# Designing a minibinder for a Bradyrhizobium DUF6894 protein

The surface this binder covers has two parts: an exposed β-strand, whose backbone can pair with another strand, and a neighboring helix bearing aromatic, aliphatic and charged side chains. It belongs to a DUF6894 domain-containing protein from Bradyrhizobium. The 77-residue minibinder meets it with its third strand, its first helix and the loop between them.

Target sequence: MTRYSFKISNGGDFSDSEELPNDQEAWHQALRTVRDIESTLNPNGGDWSLVVHREGDPLYRIDVRAQKLN

Starting binder: HAKLEITVFIESENVVRAVGILNSGSTIEITATRLDEKPDLSADTFIRESIEFAIDRRTSIAKRLSGDPDVEVILLN

Backbone model:
């Protein structure tokens, strides 16, 4: 089991950590986390990111940028 | 009806970038980056899952941005 942290930036910062068996499980958790927070997106767009660290070293990054034009 | 044109760029074994443009001019960009290399997540799996994830999320986000539940999605490559 290895400790991973999941840091999200979307107008505010929060992070969570958990122990997972390997980097592949951390990747699947990152994808689930991004899906879960999508519902909090401003309907007029926005930018946010998820960064995963493995024991303090950066491992994955997912960036989303949505821009609505009227 | 809203149309979303999606272009996917496999920029390297570690970077997948997907750009969606709605016919309104609204844009959605998703970039997935593998920052370090580990044997238990292959580049092939990372690339495949990043593409599938980006298409799914852009479709969902496009519906929210357009207000149209029936967005037409067009993959350009």
């Amino acid at each position: 089991m290895t400790r991973y942290s999941f840091k999200i930036s979307n107008g505010g910062d929060f992070s969570d950590s958990e122990e997972l068996p390997n980097d592949q499980e951390a990747w699947h958790q990152a994808l689930r986390t991004v899906r879960d927070i999508e519902s909090t997106l401003n309907p007029n767009g926005g930018d946010w990111s998820l960064v995963v660290h493995r024991e303090g070293d950066p491992l994955y990054r997912i960036d989303v940028r949505a821009q609505k034009l009227n | 009806h809203a149309k979303l044109e999606i272009t996917v760029f496999i920029e390297s074994e570690n970077v997948v970038r997907a750009v969606g443009i709605l016919n309104s001019g609204s844009t959605i960009e998703i970039t997935a980056t593998r920052l370090d290399e580990k044997p238990d997540l292959s580049a092939d799996t990372f690339i495949r899952e990043s593409i599938e994830f980006a298409i799914d999320r852009r479709t969902s986000i496009a519906k929210r941005l357009s207000g149209d539940p029936d967005v037409e999605v067009i993959l350009l490559n």

Every structure and effect on binding described here is computed, not measured. Each mutant is compared with its parent, the best design so far.

## The binder's helix and the paired strands

Binder R64, on the helix, rests against target S39 and L41 and hydrogen-bonds to the L41 backbone. What does R64K do?

Prediction: The mutant ranks about the same, so the parent stays. Lysine bonds to the backbone of target E38 instead, suggesting that one flexible, positive donor can replace another here.

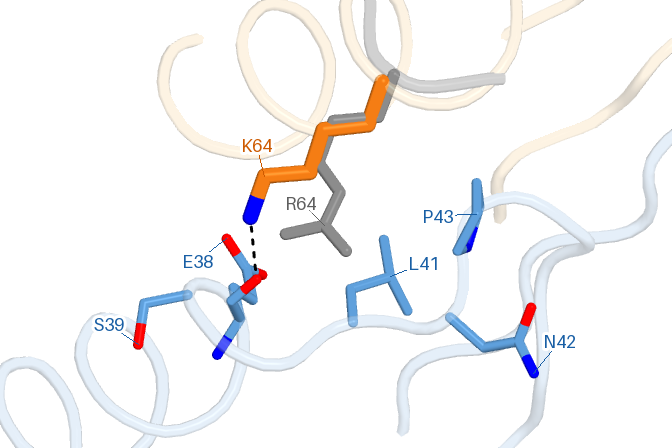
R64K, with the old side chain in gray, the new one in orange, and target residues including E38, S39 and L41 in blue. In every panel, a dashed line is a polar contact in that particular model; some don't hold up in repeat predictions, and the text doesn't count them.

Binder L65 only grazes target P43 to G45, A66 and K68. How does L65Y fare?

Prediction: Predicted binding is unchanged, and leucine stays. Tyrosine hydrogen-bonds to the target's G45 backbone and lies against K68, but binder S26, I30 and I61 lose contacts, which may cancel the benefit.

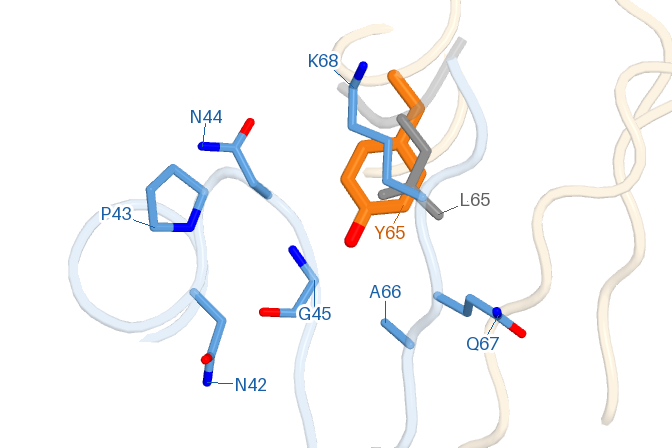
L65Y beside target N44, G45 and K68.

Binder S24 sits in a loop, just within reach of target L69, while T33 pairs with the backbone of target R61. What follows from S24D with T33R?

Prediction: There is no predicted gain or loss, and the pair is dropped. D24 remains peripheral, while R33 keeps the backbone pairing and also leans on target R61.

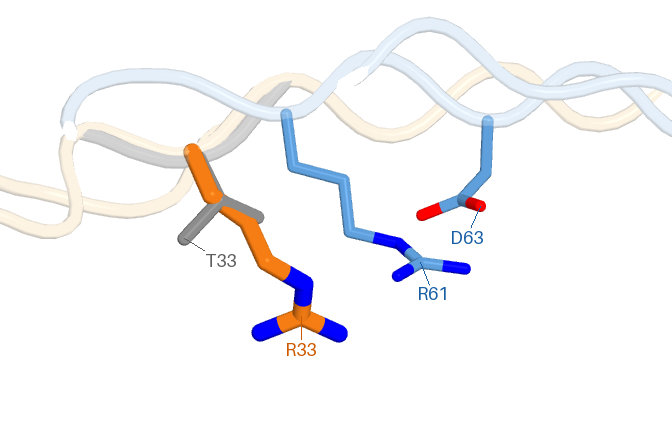
T33R near target R61 and D63.

Binder R57 touches target R35 and forms a salt bridge with E38, to which binder S60 hydrogen-bonds. What happens with R57E and S60K?

Prediction: Predicted affinity is similar, and neither is kept. E57 now makes its salt bridge with target R35 but sits near the negative E38, while binder K60 approaches the positive R35. With opposite charges side by side on the target, attraction and repulsion may balance.

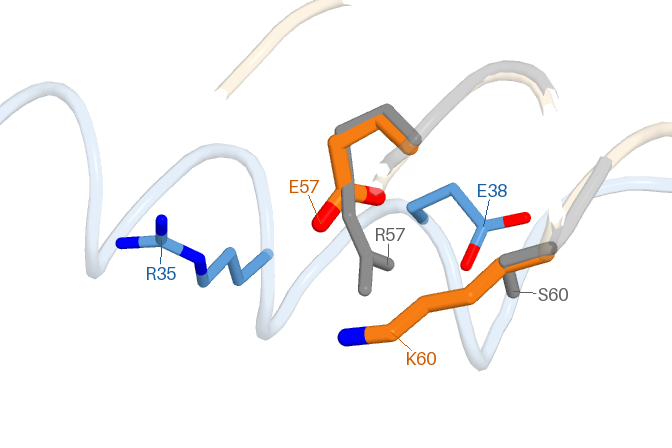
R57E and S60K facing target R35 and E38.

Binder L35, just past the strand, lies across target P58 to R61 and pairs with the L59 backbone. Does L35V change the ranking?

Prediction: It ranks level with the parent, which stays. Valine keeps the backbone bond and touches only target P58 and L59, so leucine's longer reach seems dispensable.

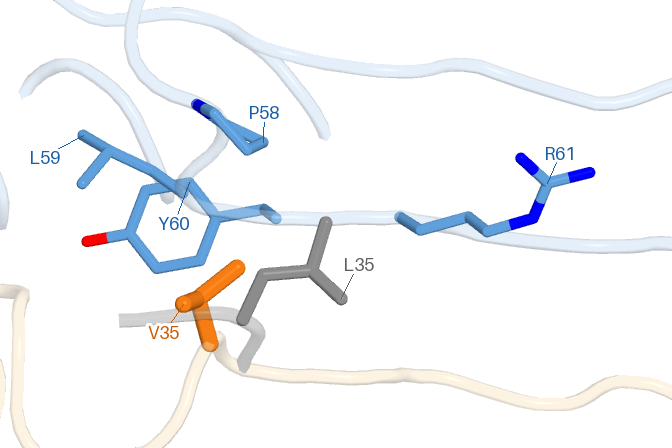
L35V against target P58, L59, Y60 and R61.

With binder T33 paired to target R61, and L65 skimming the target loop around N44, what do T33N and L65F do together?

Prediction: Predicted binding holds steady, and both are set aside. N33 adds contact with target R61, and F65 settles against target N44, G45 and A66 to K68. Binder S60 loses its bond to target E38. More contact does not necessarily mean a better rank.

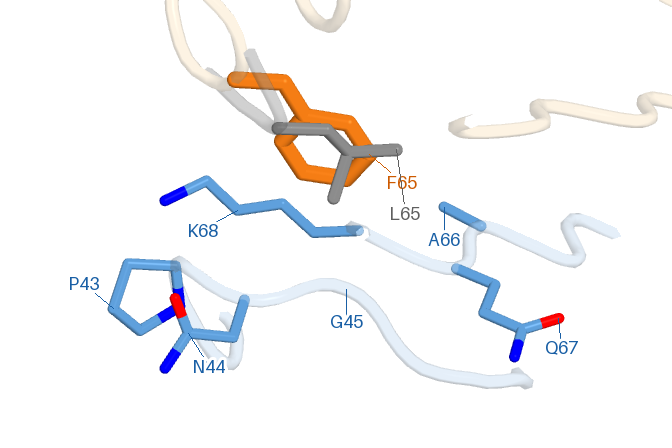
L65F among target N44, G45, A66, Q67 and K68.

The hydroxyl of binder S60 hydrogen-bonds to target E38. What is the effect of S60A?

Prediction: The complex is predicted to be about as stable, and serine stays. Alanine hardly reaches target E38, while binder D56 gains a salt bridge with target R35. The serine's bond is probably worth little or easily made up for.

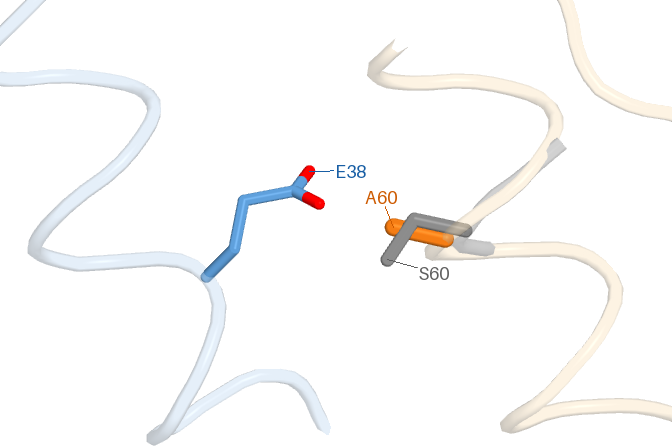
S60A next to target E38.

In the binder's strand, I30 rests on target V64 and T31 pairs with target D63. How do I30V and T31V compare with the parent?

Prediction: They rank alike and are not carried forward. Both contacts persist, as might be expected of substitutions that preserve β-branching, a shape that suits strands.

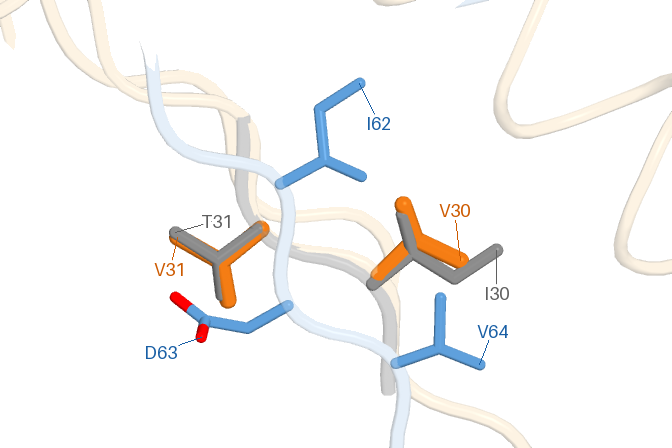
I30V and T31V alongside target I62, D63 and V64.

Binder E49, on the helix, hydrogen-bonds to target W27 and H28. What comes of E49N?

Prediction: Predicted affinity barely moves, so glutamate stays. The shorter asparagine loses both bonds but lies against target W27, and binder F53 picks up target I62. These particular hydrogen bonds appear not to be essential.

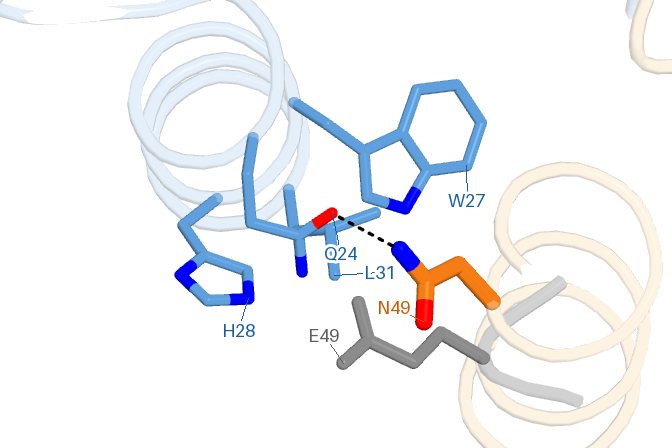
E49N near target Q24, W27, H28 and L31.

Binder T33 pairs with target R61, and binder R64 contacts target S39 and L41. What happens when T33R is combined with R64N?

Prediction: Predicted binding is improved, and this mutant becomes the parent. R33 lies along target R61, whereas N64 gives up the arginine's contacts and only brushes target E38 and P43. The contacts do not explain the gain. T33R made no difference alongside S24D, but neither substitution is tested alone, so the credit stays with the pair.

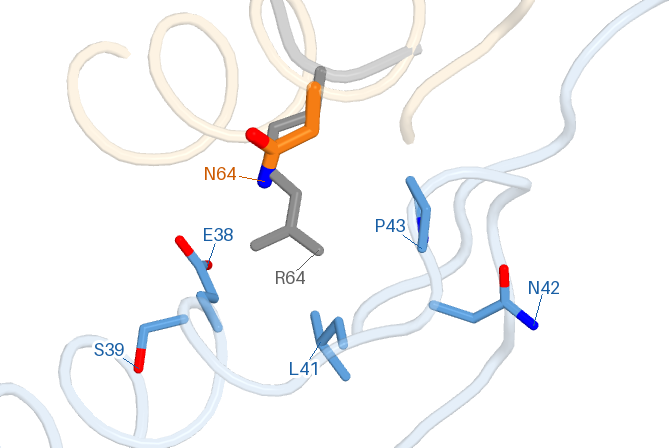
R64N beside target E38, S39, L41 and P43.

## Along the strand and across the target's helix

Binder E29 pairs with the backbone of target R65, and F46 sits against target W27. What is the result of E29G with F46Y?

Prediction: The mutant ranks worse and is discarded. Both contacts survive, though binder R33 no longer leans on target R61. Glycine may make the strand too flexible, or the tyrosine hydroxyl may be awkward to accommodate; the two effects cannot be separated.

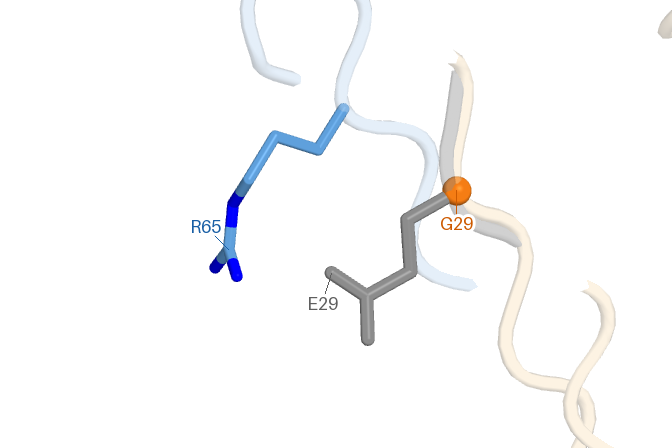
E29G opposite target R65.

Binder S26 touches target K68 and hydrogen-bonds to the L69 backbone. How does S26K fare?

Prediction: Predicted affinity is lower, and serine stays. Lysine rests on target L69, with neither the hydrogen bond nor the K68 contact. A plausible cause is that a positive side chain is unwelcome beside the target's own lysine.

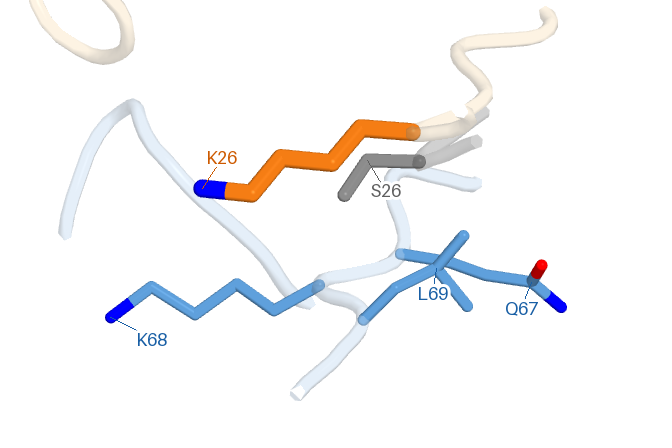
S26K near target Q67, K68 and L69.

Binder R34 lies against target Y60, and binder I61 against target E38. What do R34E and I61Q do?

Prediction: There is a large predicted loss, and the parent stays. The mutant cannot be placed reliably on the target, so its contacts are unknown. Reversing the charge beside target Y60 could be responsible, as could putting a polar amide where isoleucine supplied nonpolar bulk, or both.

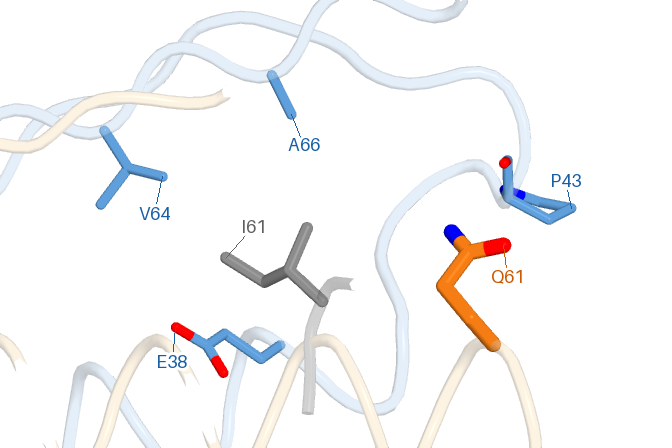
I61Q laid onto the parent's pose, with target E38, P43, V64 and A66.

In the binder's loop, L35 covers target P58 to R61 and P39 touches target D23. Where do L35Q and P39M leave the design?

Prediction: Predicted binding is unchanged, and neither is adopted. Q35 retains its backbone bond to target L59 but covers less, while M39 extends to target L59 and Y60. Methionine may supply what glutamine gives up.

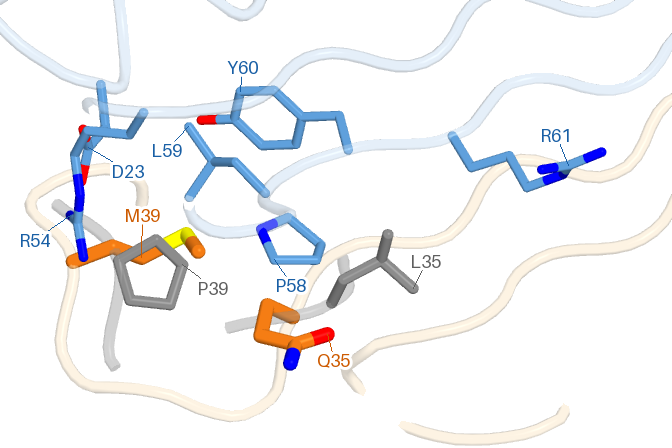
L35Q and P39M with target D23, P58, L59 and Y60.

Binder E49 still hydrogen-bonds to target W27 and H28. What about E49F?

Prediction: This substitution is predicted to destabilize the complex and is dropped. The ring contacts target Q24, W27 and H28, but binder S26, R34 and P39 lose contacts elsewhere. Since asparagine was tolerated without glutamate's bonds, the ring's bulk or nonpolar character is the likelier problem.

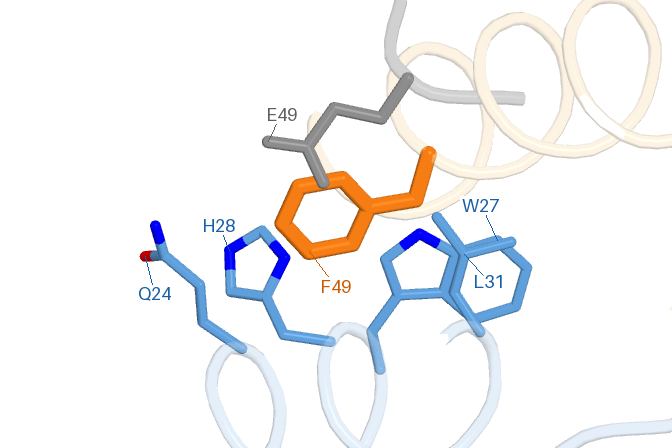
E49F against target Q24, W27, H28 and L31.

Back at binder S26, beside target K68 and bonded to the L69 backbone, what does S26F do?

Prediction: It ranks about the same, leaving the parent in place. Phenylalanine loses the hydrogen bond but spreads over target P43 and A66 to K68. This packing may compensate, without the charge that lysine brought.

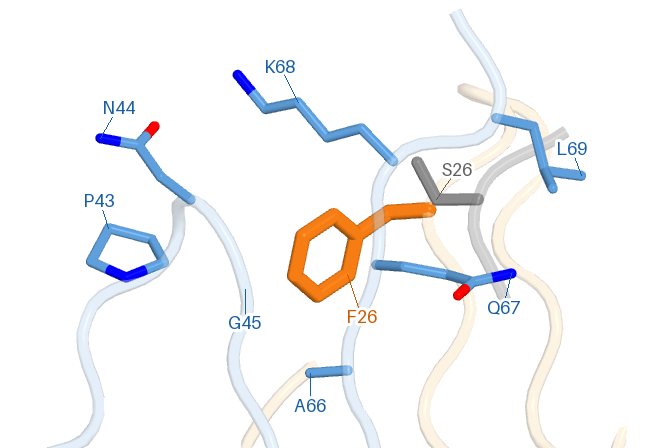
S26F among target P43, A66, Q67 and K68.

## In and around the contact surface

Binder R58, on the helix, makes no consistent contact with the target. What is the effect of R58L?

Prediction: Predicted affinity is higher, and the mutant becomes the parent. Leucine has no consistent target contact either, so the interface offers no direct explanation. It may steady the binder's own fold, or ease the crowding of positive charge next to binder R57.

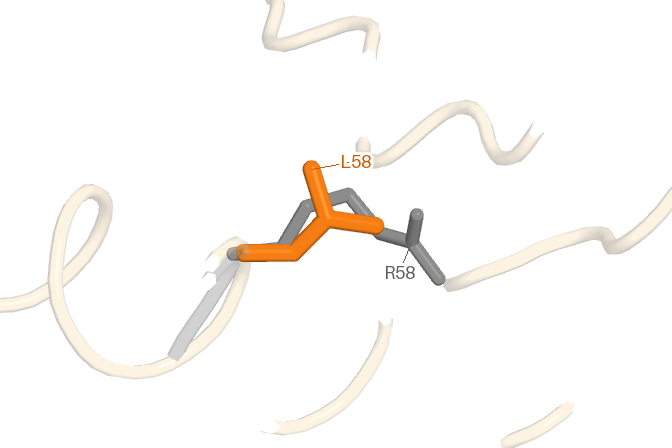
R58L, with no target residue close enough to be drawn.

Binder T27 pairs with the backbone of target Q67. How does T27S compare?

Prediction: No gain or loss is predicted, and threonine stays. The pairing persists and binder I28 gains contact with target A66. Because the bond runs between backbones, threonine's methyl group probably matters little.

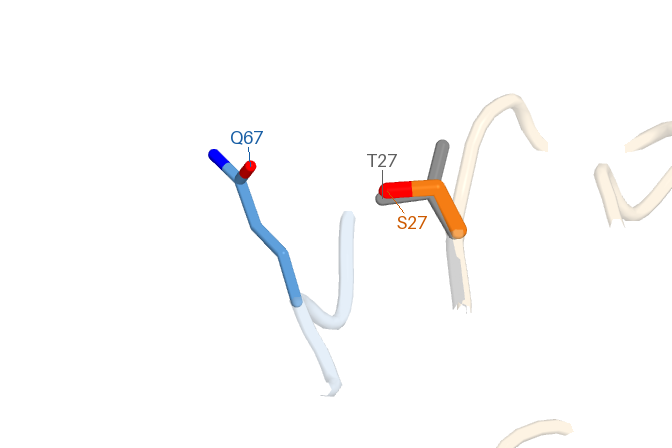
T27S opposite target Q67.

Binder A32 lightly touches target W27 and R61, while D40 hydrogen-bonds to the backbone of target D23 and Q24, close to D23's negative charge. What follows from A32S with D40N?

Prediction: Predicted binding is much the same, and neither is kept. S32 remains a marginal contact. N40 removes the like-charge pairing and stays against target D23, but loses the bonds to the target's backbone, perhaps an even trade.

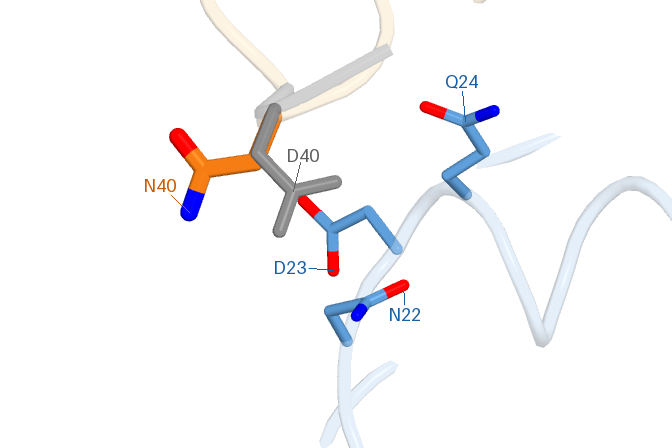
D40N beside target N22, D23 and Q24.

## The whole interface

The best design carries T33R, R58L and R64N. It ranks far better than the starting binder, and its interface is modelled with confidence.

Final binder: HAKLEITVFIESENVVRAVGILNSGSTIEITARRLDEKPDLSADTFIRESIEFAIDRLTSIAKNLSGDPDVEVILLN

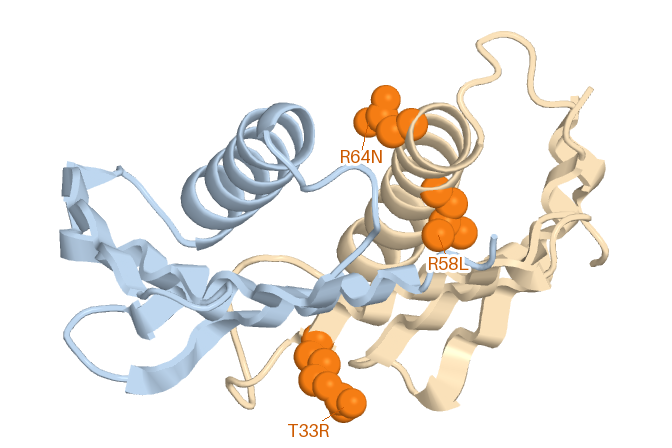
The final complex, with the target in pale blue, the binder in pale orange, and the side chains changed by T33R, R58L and R64N as orange spheres.

What does this target want from a binder? The predictions favor a strand that pairs with its exposed edge, with binder positions 27, 29, 31, 33 and 35 bonding to the backbone of target Q67, R65, D63, R61 and L59. Several side chains are tolerated along this stretch. Beside it, binder I30 covers target V64, L41 and F46 meet target W27, and F53 rests on target L31 and V34. Nonpolar side chains suit these sites, although L41 and F53 are never varied.

The predictions also favor keeping binder R34 against target Y60 and I61 against target E38, with a polar residue at binder position 49 and an uncharged one at 26. The predicted gains come from arginine at 33 together with asparagine at 64, and from leucine at 58, outside the direct contacts. Rearranging charges opposite target R35 and E38, or adding a ring at binder position 65, brings no predicted benefit. The substitutions to avoid, as modelled, are S26K, E49F, E29G with F46Y and, above all, R34E with I61Q.